# Mutations in an antibody Fv modelled against a PqqD family protein

The target was a PqqD family protein from Sphingomonadaceae: MAGSQAIGCTMPLTLGSPVEGASRPSFHASLDGQAAIVELDSGAVFRLAKQATPGEIAEVLQSKREEIEDAATRLAGDGFITHRDGGVEILITALDL

The starting Fv, with VH and VL each numbered sequentially, was: VH: EVQLVQSGAEVKKPGSSVKVSCKASGYTFNNYIISWVRQAPGQGLEWMGEIIPLLGTAYYAQKFQGRVTITADESTSTAYMELSSLRSEDTAVYYCARLLLDEDDDTDYWGQGTLVTVSS VL: NFMLTQPHSVSESPGKTVTISCTRSSGKIRPKEFQWYQQRPGSAPTTVIYRDNKRPSGVPDRFSGSIDSSSNSASLTISGLKTEDEADYYCQSLDRPHSNKVFGGGTKLTVL

All structures and outcomes described here came from computation, and none from a measurement of binding.

## VH D102→E / VL K32→I

VH D102→E with VL K32→I left predicted binding about the same. In CDR-H3, the longer glutamate only grazed target R47, as the aspartate had, and formed no salt bridge. In CDR-L1, isoleucine packed against target L95, which the lysine had scarcely reached, while elsewhere VH L54 lost contact with target T53. The new hydrophobic contact came with no net advantage, and the starting design was retained.

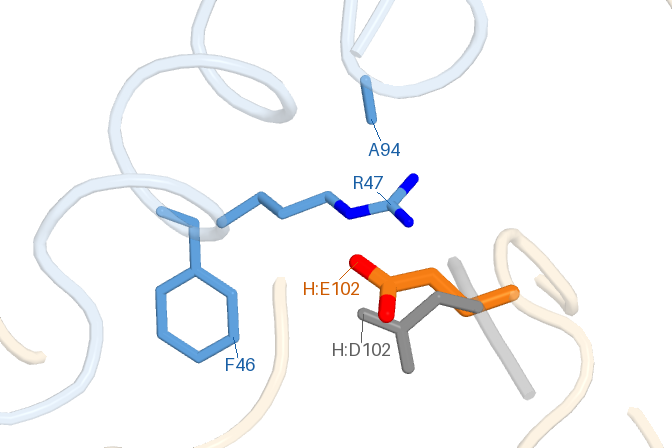
VH D102→E is shown with the old side chain in gray, the new one in orange, and target F46, R47 and A94 in blue. In every panel, a dashed line is a polar contact in that particular model; a bond that most other predictions lack is treated as absent in the text.

## VH L101→I

The calculation was indifferent to VH L101→I. Moving the branch point of this CDR-H3 side chain exchanged a glancing contact with target F46 for equally faint ones with target A94 and L95. Neither isomer packed firmly, and leucine was kept.

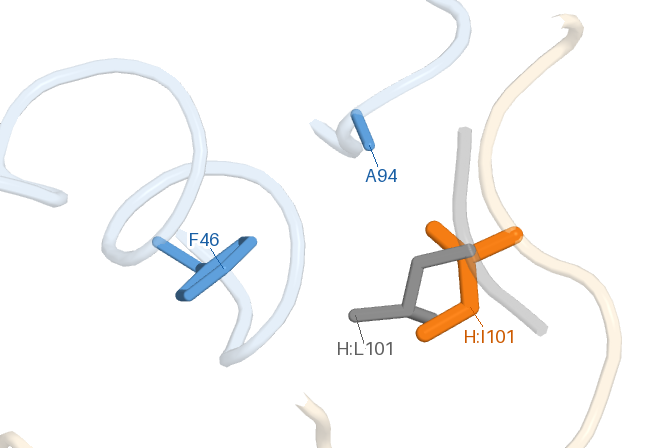
VH L101→I is shown beside target F46 and A94.

## VH I52→Q / VL K32→M

Predicted affinity hardly moved with VH I52→Q and VL K32→M, and neither was adopted. Glutamine in CDR-H2 lay against target S42 as isoleucine had, without using its amide for a hydrogen bond to the target. Methionine remained at the fringe of target L95, and the adjacent VL E33 drew near the like charge of target D96.

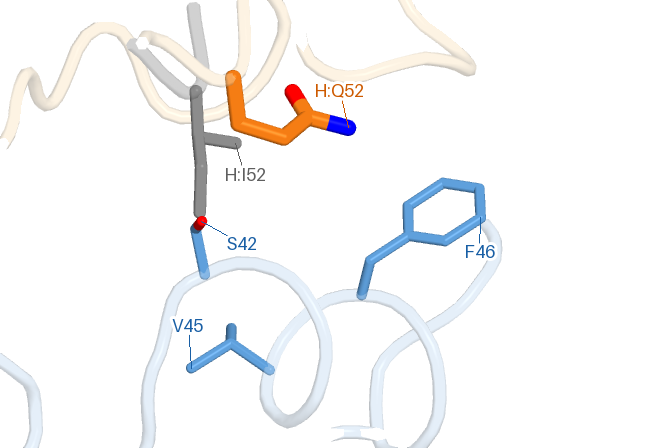
VH I52→Q appears with target S42, V45 and F46.

## VH N31→K / VL R30→P

The variant combining VH N31→K and VL R30→P performed much like the starting design in silico. Lysine in CDR-H1 kept the asparagine's marginal contacts with target F46 and K50. Proline in CDR-L1 preserved packing against target F80 but gave up the arginine's salt bridge to target D96.

Elsewhere, VL K28 settled against target F80, VL R51 moved away from the like-charged target R47, and VH L54 left target T53. These gains and losses may have offset one another. The pair was not carried forward.

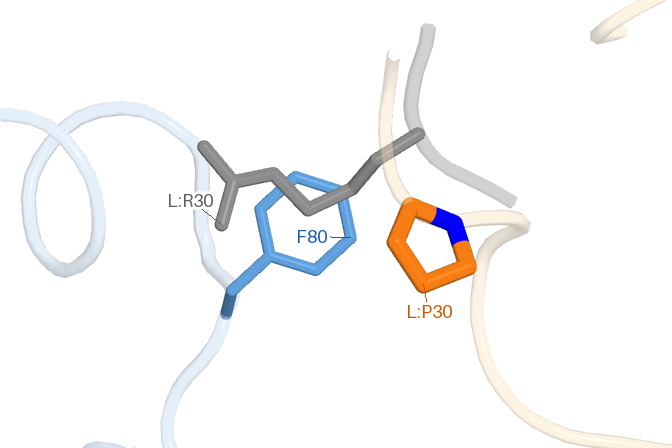
VL R30→P is shown near target F80, with the old binder superimposed on the new pose.

## VL H98→W / VL S99→T

Together, VL H98→W and S99→T made no appreciable difference to predicted binding. Both original CDR-L3 residues had only brushed the target. Tryptophan now rested against target R84, while threonine hydrogen-bonded to target R24 and packed against both it and target L91. The contacts did not explain why this fuller interface fared no better, and the starting design stood.

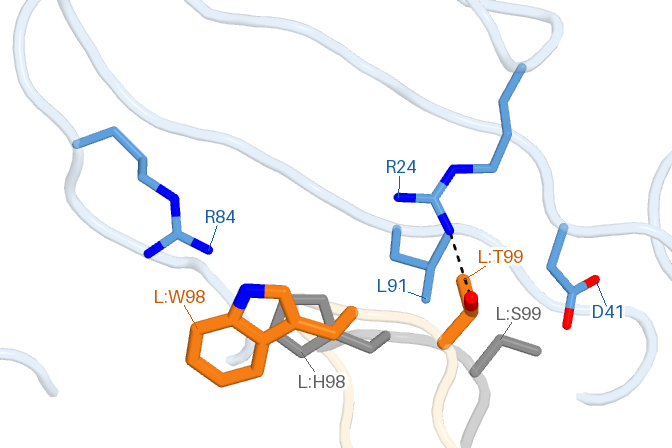
VL H98→W and S99→T appear with target R24, D41, R84 and L91.

## VH I33→T / VL E33→W

With VH I33→T and VL E33→W, the Fv was expected to be a weaker binder. Previously, VH I33 had packed against target S42 and VL E33 had lightly touched target L95. The variant could not be placed on the target with confidence, so its new contacts were unknown. Lost packing at the smaller threonine or crowding by tryptophan might have contributed. Both mutations were dropped.

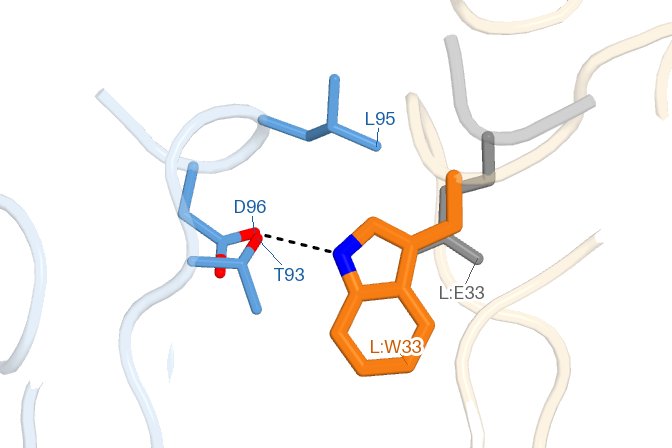
VL E33→W is shown with target T93, L95 and D96.

## VH L54→F / VL E33→D

VH L54→F with VL E33→D was neither favored nor disfavored by the calculation. The CDR-H2 leucine had covered target T53, P54 and I57, whereas phenylalanine met target F46 and I57, and neighboring VH L55 lost target V45. The ring thus seemed to redistribute hydrophobic packing without improving it. The shortened VL acid still only skimmed target L95, and neither mutation was kept.

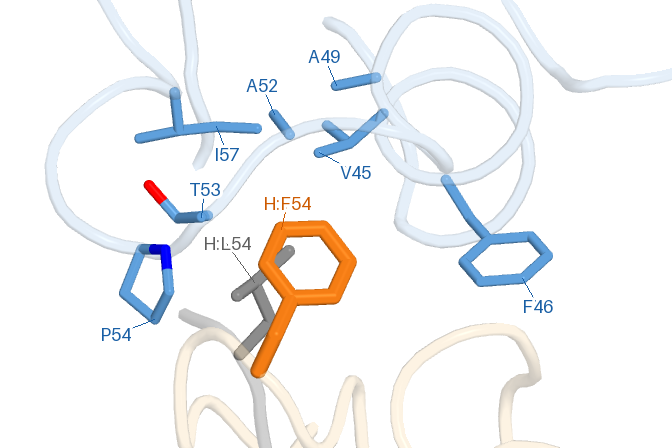
VH L54→F appears among target V45, F46, A49, A52, T53, P54 and I57.

## VL R30→I / VL S99→T

Predicted affinity decreased with VL R30→I and S99→T, and the pair was discarded. The arginine had packed against target F80 and paired with target D96, while the serine had lain loosely beside target R24, D41 and L91. No reliable binding geometry emerged for the variant. Earlier variants had tolerated both the threonine and the loss of this salt bridge, so the β-branched isoleucine or the particular combination may have been responsible.

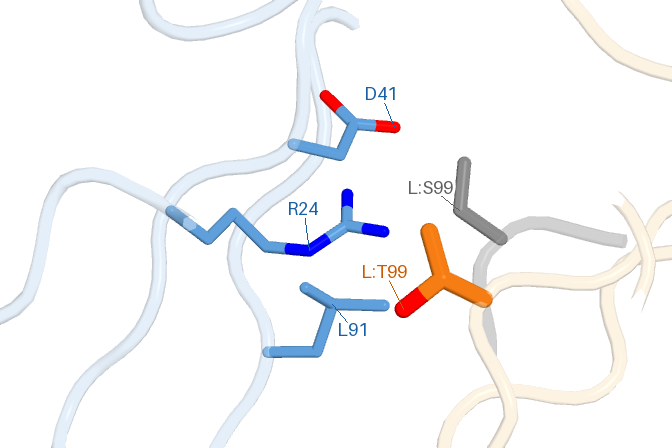
VL S99→T is shown beside target R24, D41 and L91.

## VL R30→G / VL S99→A

The variant bearing VL R30→G and S99→A outperformed the starting design in silico and became the best design so far. Glycine surrendered the salt bridge to target D96 and most of the contact with target F80, against which VL K28 now packed. Alanine stayed in faint contact with target R24 and L91.

The salt bridge from VL position 30 therefore appeared dispensable. Glycine may have let CDR-L1 sit more comfortably around target F80, although the same VL K28 contact had appeared in the proline variant without a net gain. Neither mutation could be credited alone.

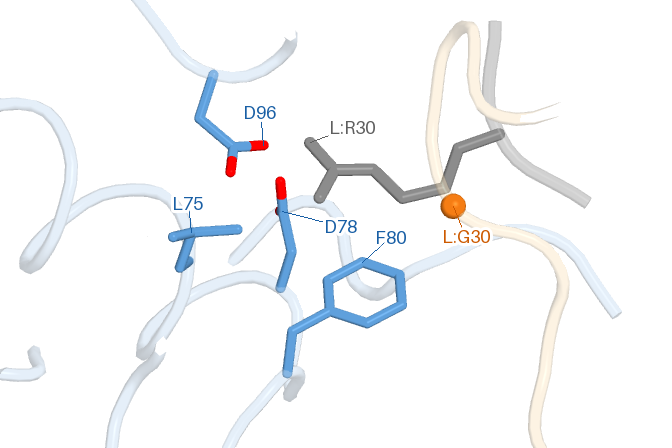
VL R30→G appears with target L75, D78, F80 and D96.

## VH N31→G

On this new background, VH N31→G left predicted affinity essentially unchanged and was not retained. Asparagine and glycine each made only passing contact with target F46, suggesting that the amide had contributed little.

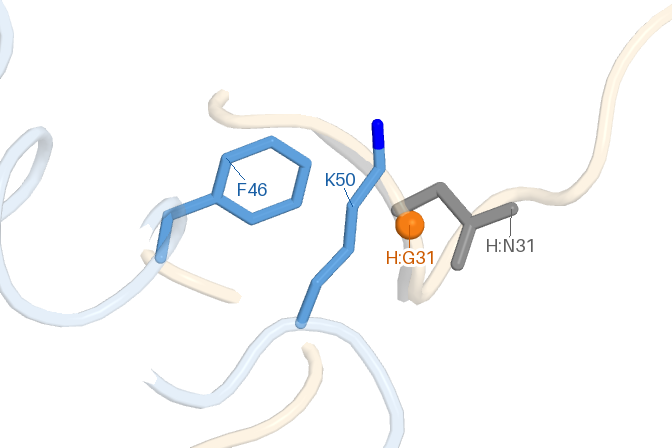
VH N31→G is shown near target F46 and K50.

## VH N31→K

Predicted binding was stronger with VH N31→K, which joined VL R30→G and S99→A in the best design so far. Lysine kept the light contact with target F46 and added another with target K50, too little to explain the gain. As the only mutation, it could take the credit here. Its earlier pairing with VL R30→P had been neutral, so its benefit may have been masked there or may have depended on the background.

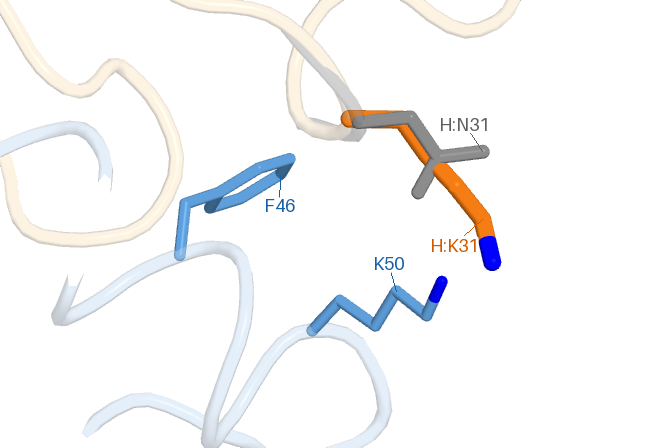
VH N31→K is shown near target F46 and K50.

## VH Y59→S / VL K28→L

VH Y59→S with VL K28→L was strongly disfavored by the calculation and was rejected. The CDR-H2 tyrosine had packed against target R24 and S42. Serine offered only a hydrogen bond to target S42, and VH E50 lost its own bond to that residue.

In CDR-L1, leucine maintained packing against target F80 but could not reproduce the lysine's hydrogen bond to the backbone of target D78. Lysine can serve both roles because its aliphatic chain ends in a donor group. Losing the aromatic surface, the backbone bond or both probably caused the large decline.

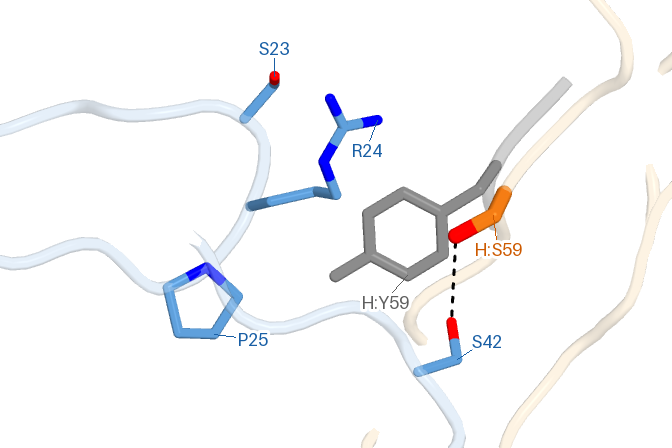
VH Y59→S appears with target S23, R24, P25 and S42.

## VH I33→S / VH E50→T

The VH I33→S / E50→T variant underperformed the best design so far in silico and was set aside. Isoleucine in CDR-H1 and glutamate in CDR-H2 had both packed against target S42, the glutamate also forming a hydrogen bond. Serine merely grazed target F46, and threonine made no stable contact. VH L55 gained packing against target V45, while VL A99 lost it at target L91. The shorter side chains probably left target S42 poorly enclosed.

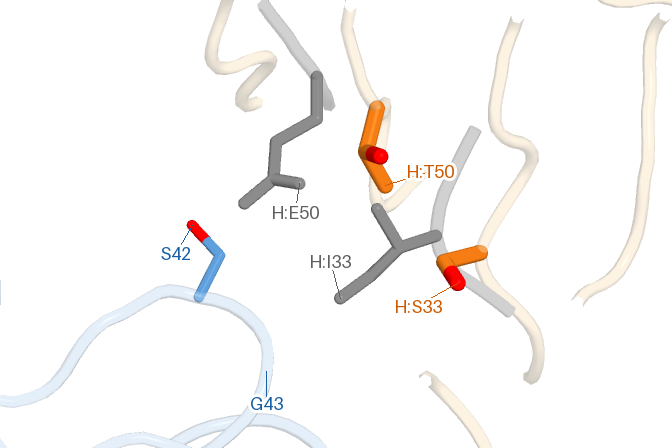
VH I33→S and E50→T are shown with target S42 and G43.

## VL K32→Y

VL K32→Y alone weakened predicted binding and was not adopted. Like the lysine, the tyrosine barely reached target L95. Elsewhere, VL R51 gained a hydrogen bond to the backbone of target L95, and VH E50 approached target D41. Repulsion between those acids was a possible cost, but the contacts gave no firm explanation.

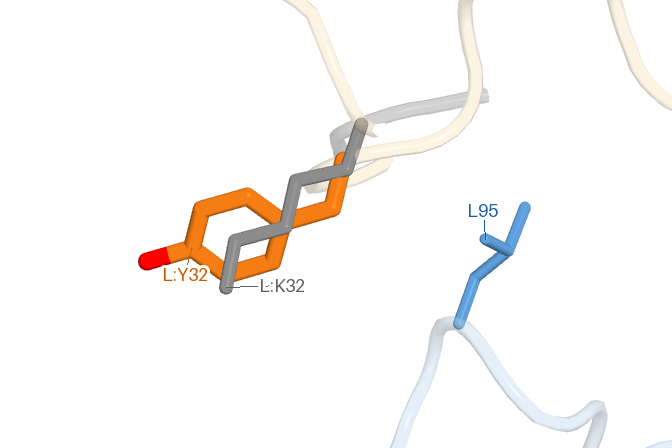
VL K32→Y appears beside target L95.

## VH N30→S

Computed binding was practically unaffected by VH N30→S. Neither side chain at this CDR-H1 position engaged the target consistently, in keeping with a site outside the interface. Asparagine stayed.

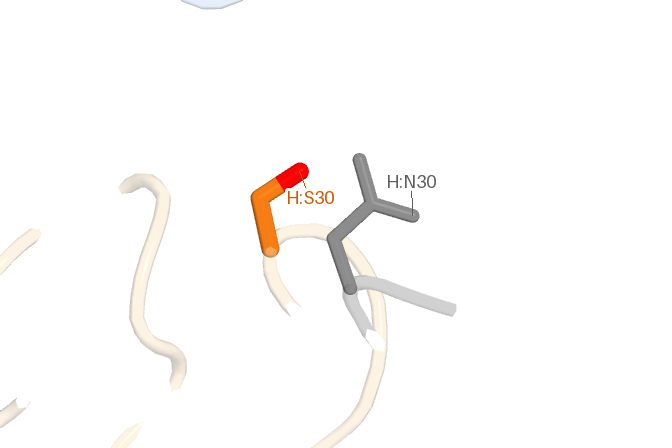
VH N30→S is shown with no target residue near enough to be drawn.

## VH I52→L / VL K32→Y

With VH I52→L and VL K32→Y, the Fv was expected to be a stronger binder, and both mutations were carried forward. Isoleucine had lain against the polar target S42, whereas leucine reached target V45 and F46, a hydrophobic helical surface better matched to its chemistry. The VL tyrosine still only brushed target L95.

In CDR-H1, VH K31 gained a hydrogen bond to the backbone of target K50, and VH Y32 also bonded to that residue. Against this, VH E50 lost its bond to target S42 and again approached target D41, while VH Y59 and VL A99 lost packing against target S42 and L91, respectively.

Because VL K32→Y alone had been disfavored, the improvement appeared to require VH I52→L. The leucine was never tried alone, so cooperation between the two remained possible.

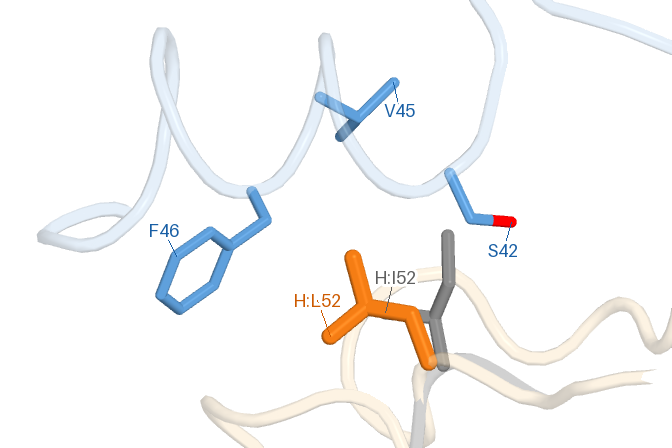
VH I52→L appears with target S42, V45 and F46.

## The final design

The best design overall carried VH N31→K / I52→L and VL R30→G / K32→Y / S99→A: VH: EVQLVQSGAEVKKPGSSVKVSCKASGYTFNKYIISWVRQAPGQGLEWMGEILPLLGTAYYAQKFQGRVTITADESTSTAYMELSSLRSEDTAVYYCARLLLDEDDDTDYWGQGTLVTVSS VL: NFMLTQPHSVSESPGKTVTISCTRSSGKIGPYEFQWYQQRPGSAPTTVIYRDNKRPSGVPDRFSGSIDSSSNSASLTISGLKTEDEADYYCQSLDRPHANKVFGGGTKLTVL

Its predicted binding was far stronger than that of the starting design, although the interface was modelled with only moderate confidence.

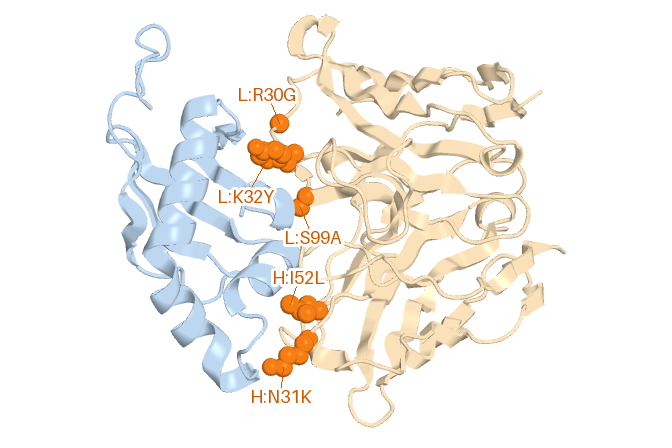
The final complex is shown with the target in pale blue, the binder in pale orange, and side chains that differ from the start as orange spheres.

## What the predictions favored against this target

On the VH side, the predictions favored hydrophobic packing around target V45 and F46, bordered by polar contacts. VH L52 reached both residues, and VH Y32, L101 and D102 also lay against target F46. Target K50 was engaged through its backbone by VH K31, through a hydrogen bond by VH Y32, and through a salt bridge by VH D102. Leucine sufficed at VH 54 to cover target T53, P54 and I57. An aromatic residue at VH 59 beside target R24 and an aliphatic one at VH 33 beside target S42 seemed worth preserving, although that evidence came from paired mutations.

On the VL side, the favored arrangement surrounded target F80 with VL K28, P31 and R96. Long basic side chains combined packing with backbone hydrogen bonds: VL K28 to target D78, VL R51 to target L95, and VL R96 to target L91. VL R96 also maintained a salt bridge with target D96. Small residues at VL 30 and 99 were favored as a pair.

The calculations argued against shortening VH I33 and E50 together, removing the VH Y59 ring along with the VL K28 amine, or introducing VL Y32 without VH L52. They also disfavored VH I33→T / VL E33→W and VL R30→I / S99→T. Added contacts alone, as with VL H98→W / S99→T, did not ensure higher predicted affinity.